User: The target is a PITH domain-containing protein from Agaricomycetes.

Target sequence: MDEATPLDTPSESQAGYGDSTNLFQVVDRDKVNGLNLTVPEDAKELIKSWDMRENTEKYVDSGVDDQLIINVPFTQNVRLRSVLLKLGHGEWAPQRLRLYVNHPSGVGFDEADSLRTQLDIALLQGQSNVTEYPLRVAAFSNVFSISLFFSDAVGEEVTRMYYVGFKGDARQPTKDPNTHLDIAAEHSADAKVIDRLTEKNNTQVQIR

Starting nanobody, numbered sequentially like the target: EVQLVESGGGLVQAGGSLRLSCVASGITLDGKLTAWYRQPPGNERDWVATILDDKTRAADSVKGRFTVSRDNAKNTLYLQMNSLEPEDTATYYCWDEDSRIWGQGTLVTVSS

Modelled complex:
Amino acid sequence: MDEATPLDTPSESQAGYGDSTNLFQVVDRDKVNGLNLTVPEDAKELIKSWDMRENTEKYVDSGVDDQLIINVPFTQNVRLRSVLLKLGHGEWAPQRLRLYVNHPSGVGFDEADSLRTQLDIALLQGQSNVTEYPLRVAAFSNVFSISLFFSDAVGEEVTRMYYVGFKGDARQPTKDPNTHLDIAAEHSADAKVIDRLTEKNNTQVQIR
Amino acid sequence: EVQLVESGGGLVQAGGSLRLSCVASGITLDGKLTAWYRQPPGNERDWVATILDDKTRAADSVKGRFTVSRDNAKNTLYLQMNSLEPEDTATYYCWDEDSRIWGQGTLVTVSS
């Protein structure tokens, strides 16, 4: 499992540059939903503009245990290059994130263990600020929706999240009648690729 | 048609107990995340307690006093409320995550 290393680099110190690649405007915020949240309607509150990314007034907590899923649809196809996260602190911080792409009805807990996971990463602990986790380009090159399965809270009881964001490129489907951008199937026939992480991307080599 | 119907509310003195029921029809509650919420007069709806399979969790304000449970044979969600306080006065709603529906609510009034 590759560890995401959020370098407090100059690239994050320039507020204007974050906005140029941030996908906030193409998240279909009103259709964001979550599973196992104490306040089901608050899933969309994780989707904040870049200037509000460090605001902690609105957040989500998991309900019965330390697992929660956030389903994020986009208004158009996107190429995802990274996910941006602000986790709960201390005992409320999740340690594991699994990513699933292009499930239009979202991913449920019953399905999560059987569905192909595009990325399964360990979350960096102890960060005060929003942290960037790179994604492999091939597995995330044509995304209509992404499901984020947070689990394994440090305290083992409750996972808390403050912010979920994305960097990448917004894409428009071409006028191709036989589209290879099919997002419909709840199952992929492709074999799961589990083991390799590249130095630049933590992605699978998978398009369909 | 999918429905959740709450019952068991009423007037009770502080320190008393009530048991609320939520009967589901059109869906099966077994295996589903279901929860109780409450809306105090003039306030927003607050989470009370959630159950999934044999796991439960309750809000800090009711922890140790309220217990959520489910009888799958009767397709019914329960909320056992003990040591009631006037602050527990609210309309109590049942919620099913899979269908995303709310019940109509049952009023609980706790008099001092």

Every structure and binding effect here comes from a model's prediction, not from measurement.

The first candidate puts L33S in the nanobody's CDR1, K55S in CDR2 and R100S in CDR3. What happens?

Model: Predicted binding is much weaker, and the model cannot place the binder reliably. In the starting design, L33 rests against target N36, K55 forms a salt bridge with target D65, and R100 hydrogen-bonds to target N33 and the G34 backbone. Serine is probably too short for these jobs, though the three losses cannot be separated.

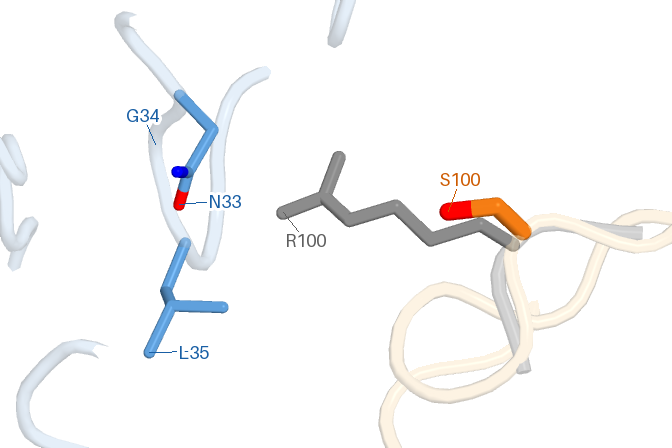
R100S, overlaid on the earlier pose near target N33, G34 and L35, with the old side chain gray, the new one orange and target residues blue. Each close-up shows one of several predicted models, with close polar atoms joined by dashes; the description keeps to bonds found in a majority of the models.

User: What about T56R, in CDR2 of the starting design?

Model: Predicted affinity increases greatly, making this the running best. T56 has no consistent contact with the target, and R56 only grazes target V64. So light a touch does not explain the gain.

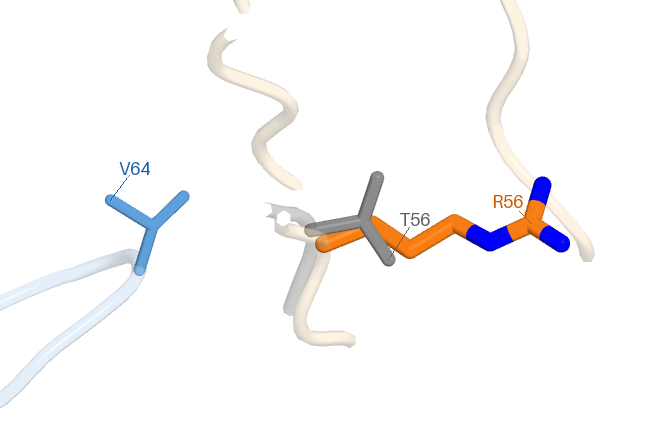
T56R beside target V64.

User: And adding L52Y in CDR2 with D98W in CDR3?

Model: The pair is strongly disfavored by the calculation. L52 lies against target V64, while the larger tyrosine reaches both V64 and F109, on a target helix. Neither D98 nor W98 holds a steady contact. The tryptophan may be bulk with nowhere to settle, but the contacts give no clear cause.

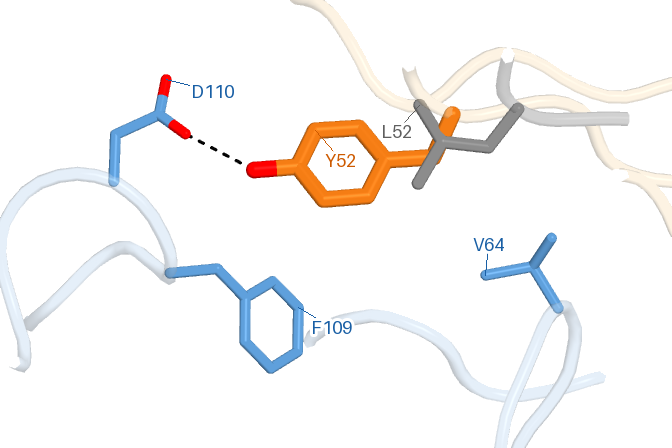
L52Y with target V64, F109 and D110.

User: How do E97D and R100K, both in CDR3, compare with the running best?

Model: This candidate is predicted to bind more weakly. D97, like E97, sits against target L35 and hydrogen-bonds to the N36 backbone. K100 still touches target N33 and bonds to the G34 backbone, but lacks arginine's hydrogen bond to N33. That loss could matter, although neither mutation is isolated.

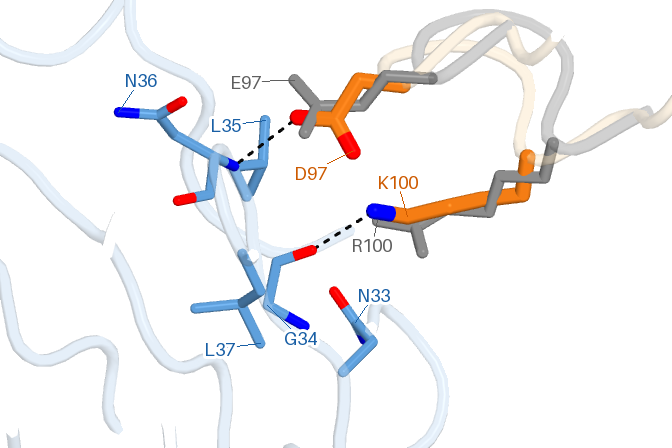
E97D and R100K along target N33 to L37.

User: What does D98W do alone?

Model: It underperforms in silico by a wide margin. Where D98 has no stable partner, W98 meets target G108, in a loop. Touching just a glycine may bury too little of the large ring to make up for losing a soluble, charged side chain.

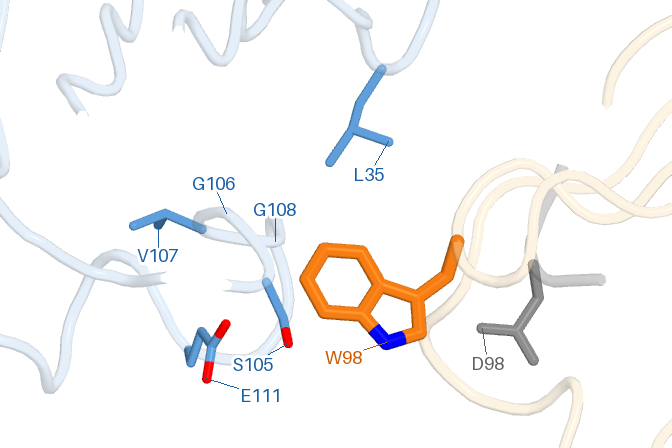
D98W near target L35, S105 to G108 and E111.

User: And E97P, next door?

Model: Predicted affinity decreases sharply, and no reliable complex emerges. E97 lies against target L35 and bonds to the N36 backbone. Proline has neither a carboxylate nor a backbone NH, and it restricts the loop's shape, so it may disrupt the fit along this target strand.

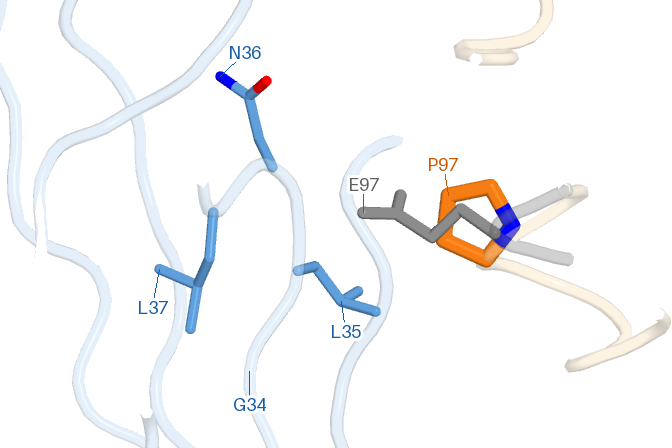
E97P beside target G34 to L37.

User: The next candidate combines L52Y, E97D and D98W. How does it fare?

Model: It is predicted to bind more tightly and becomes the running best, carrying all three mutations forward with T56R. Y52 meets target F109, D97 keeps the contacts with target L35 and N36, and W98 now nestles against target L35, V107 and G108. Binder W47 also reaches target G63, while R100 loses its bond to the G34 backbone.

Only E97D separates this from the disfavored L52Y and D98W pair, so the shorter acid makes the difference in this setting. Perhaps it lets the tryptophan settle onto the nonpolar patch.

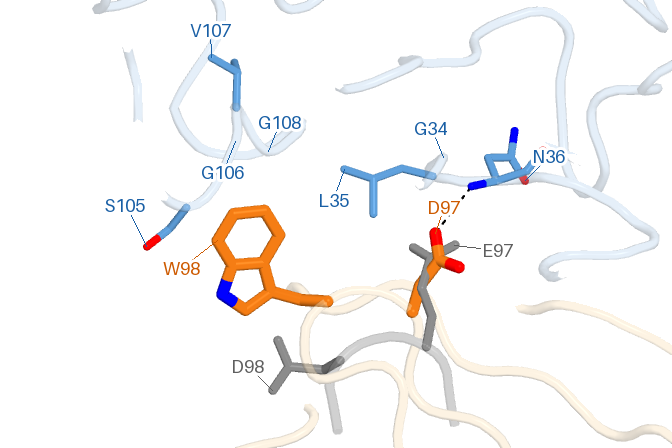
E97D and D98W with target G34 to N36 and S105 to G108.

User: From there, what about D97E with R100N?

Model: Predicted binding is far weaker, with the binder's position left uncertain. D97E restores the longer acid beside target L35 and N36, an arrangement that has already fared poorly with W98. Asparagine may also be too short to replace R100 against target N33. Either or both could be responsible.

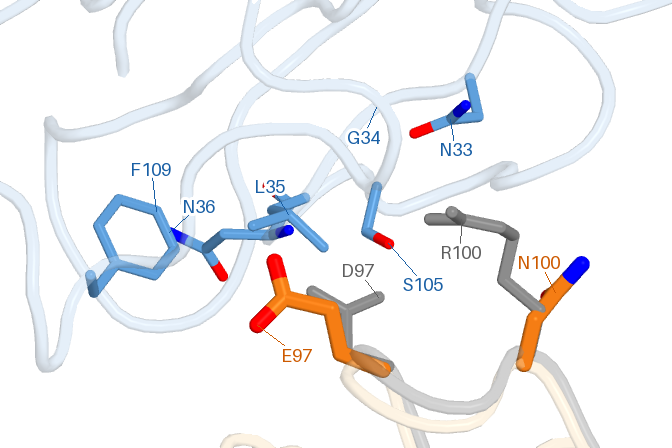
D97E and R100N, overlaid on the earlier pose, with target N33 to N36, S105 and F109.

User: What happens with R57N in CDR2 and W98F in CDR3?

Model: The calculation heavily disfavors them. N57 retains arginine's bond to the target G63 backbone and its contact with V64, but loses the salt bridge and other contacts with target E157. F98 keeps no steady hold on target L35, V107 or G108. Both replacements are smaller, so lost reach is a plausible cause at either site.

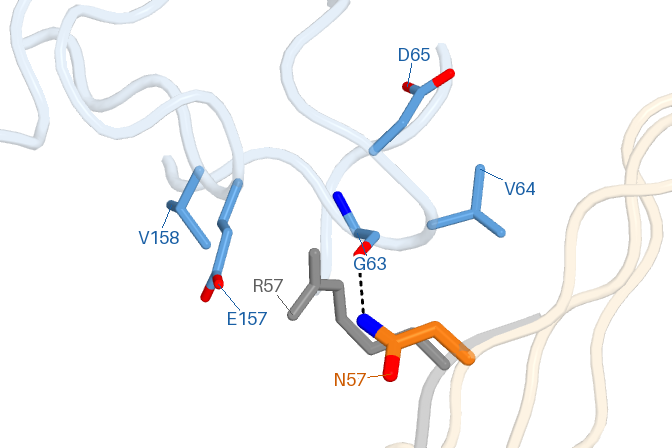
R57N with target G63, V64, D65, E157 and V158.

User: And D30S in CDR1 together with R100K?

Model: This candidate outperforms the running best in silico and replaces it. Neither D30 nor S30 engages the target consistently. K100 stays against target N33, trading arginine's hydrogen bond there for one to the G34 backbone. That bond may suit this version of CDR3, but R100K also appeared in a disfavored candidate, and an indirect effect of D30S cannot be excluded.

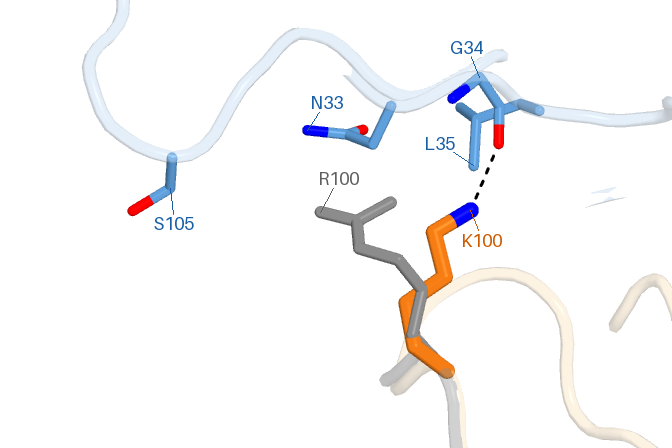
R100K near target N33, G34, L35 and S105.

User: What if CDR3 then takes W95Y, D97V and K100S?

Model: Predicted affinity falls steeply, and the model finds no dependable binding mode. In the running best, W95 covers target P40, D97 engages L35 and N36, and K100 meets N33 and G34. The mutations shrink a ring, remove an acid and shorten a basic side chain to a neutral one, so no single cause stands out.

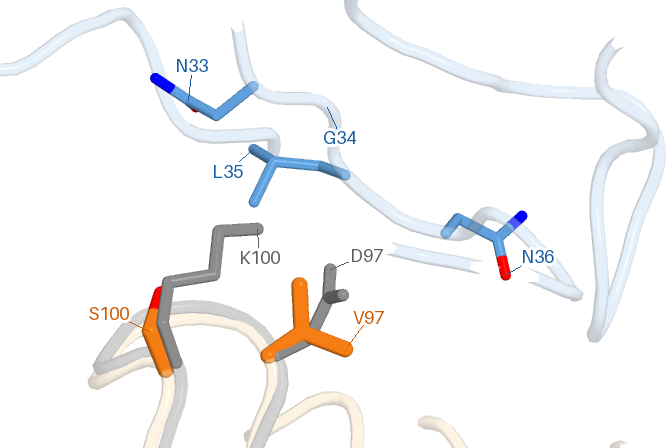
D97V and K100S, overlaid on the earlier pose, along target N33 to N36.

User: How about Y52I alone?

Model: It is predicted to bind much more weakly. In the running best, Y52 spans target V64 and F109 and hydrogen-bonds to D110, whereas isoleucine reaches only V64. Binder W47 also loses contact with target G63, and K55 lies less snugly against D65. Tyrosine's ring and hydroxyl seem to bridge the target's loop and helix in a way that a short aliphatic side chain cannot.

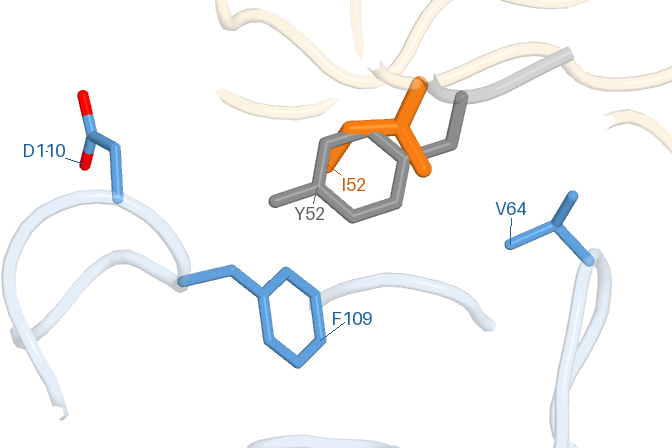
Y52I with target V64, F109 and D110.

User: And returning position 98 to aspartate, with W98D?

Model: Predicted binding is weaker. The tryptophan's contacts with target L35, V107 and G108 give way to a faint brush against L35. A small, charged side chain probably covers this nonpolar patch poorly. The mutation that was disfavored alone therefore helps once its surroundings have changed.

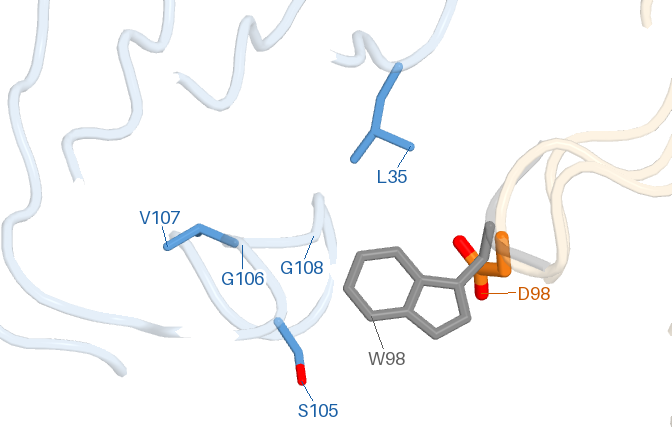
W98D near target L35 and S105 to G108.

User: What does D97I do?

Model: It badly underperforms in silico, and the complex can no longer be modelled with confidence. D97 both touches target L35 and bonds to the N36 backbone. A nearby leucine might seem to invite a hydrophobic partner, but the result suggests that this site needs polarity, or cannot accommodate isoleucine's branched shape.

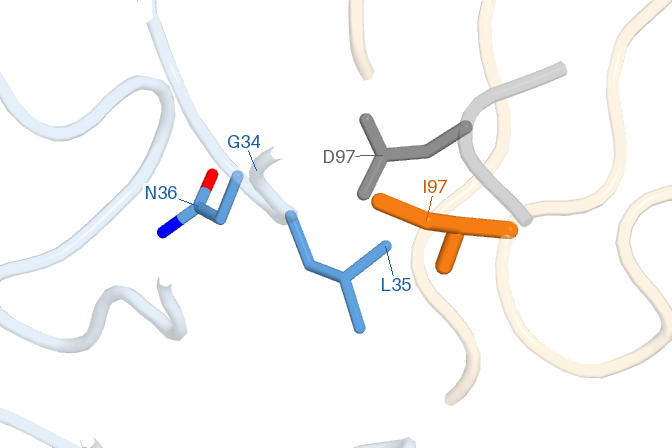
D97I beside target G34, L35 and N36.

User: What about K55L with D97R?

Model: Predicted affinity decreases greatly, with no trustworthy placement of the binder. Leucine cannot form the salt bridge that K55 makes with target D65. Arginine reverses the charge and adds length where D97 meets target L35 and N36. Either change could plausibly unsettle the interface.

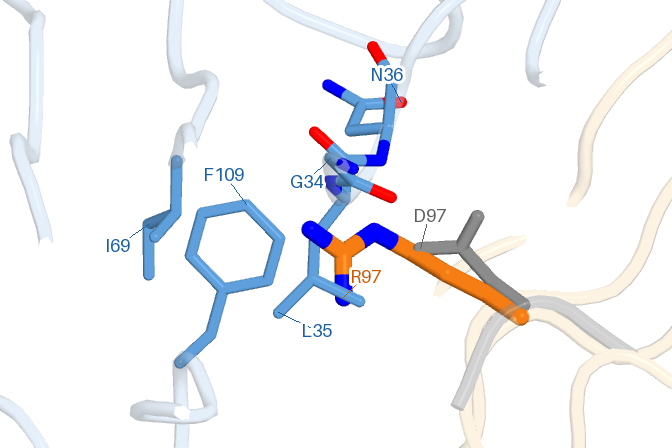
D97R, overlaid on the earlier pose, with target G34 to N36, I69 and F109.

User: And T50V and K55W in CDR2, with K100N in CDR3?

Model: This set is strongly disfavored by the calculation, and its docking is uncertain. Valine removes the hydroxyl of T50, which lies against target V64. Tryptophan removes the charge paired with target D65, and asparagine shortens the side chain reaching target N33 and G34. Their separate effects are unknown.

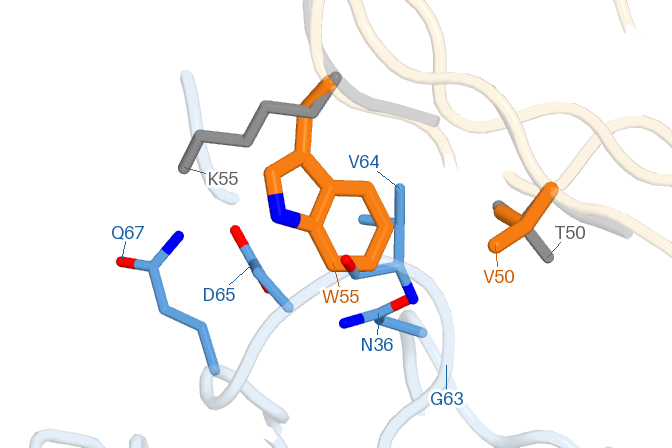
K55W and T50V, overlaid on the earlier pose, near target N36, G63 to D65 and Q67.

User: Which design comes out best overall?

Model: The one carrying D30S, L52Y, T56R, E97D, D98W and R100K. It is predicted to bind far more tightly than the starting nanobody, with a confidently modelled interface.

Its sequence is: EVQLVESGGGLVQAGGSLRLSCVASGITLSGKLTAWYRQPPGNERDWVATIYDDKRRAADSVKGRFTVSRDNAKNTLYLQMNSLEPEDTATYYCWDDWSKIWGQGTLVTVSS

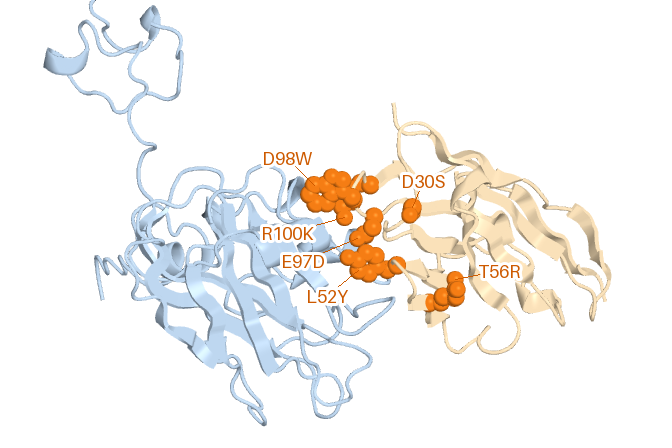
The final complex, with the target pale blue, the binder pale orange and side chains that differ from the start as orange spheres.

User: What does this target want from a binder?

Model: The predictions favor a CDR3 fitted along target N33 to N36, with a short acid at 97, tryptophan at 98 covering target L35, V107 and G108, and a long, basic side chain at 100. In CDR2, they favor tyrosine at 52, bridging target V64, F109 and D110, and arginine at 56, for reasons the contacts leave unclear. Y52, D97 and W98 appear to work as a set.

The best design also keeps K55 paired with target D65, R57 bonded to the G63 backbone, T50 on V64, L33 on N36 and F109, and W95 on P40, though these were changed only alongside other mutations. Framework Y37 and W47, never varied, add contacts around target T38.

The calculations argue against proline or isoleucine at 97, isoleucine in place of Y52, and W98 without its supporting mutations. Every candidate that removes the positive charge at 55, 57 or 100 is also disfavored, so those charges are best kept, even though their individual contributions remain unresolved.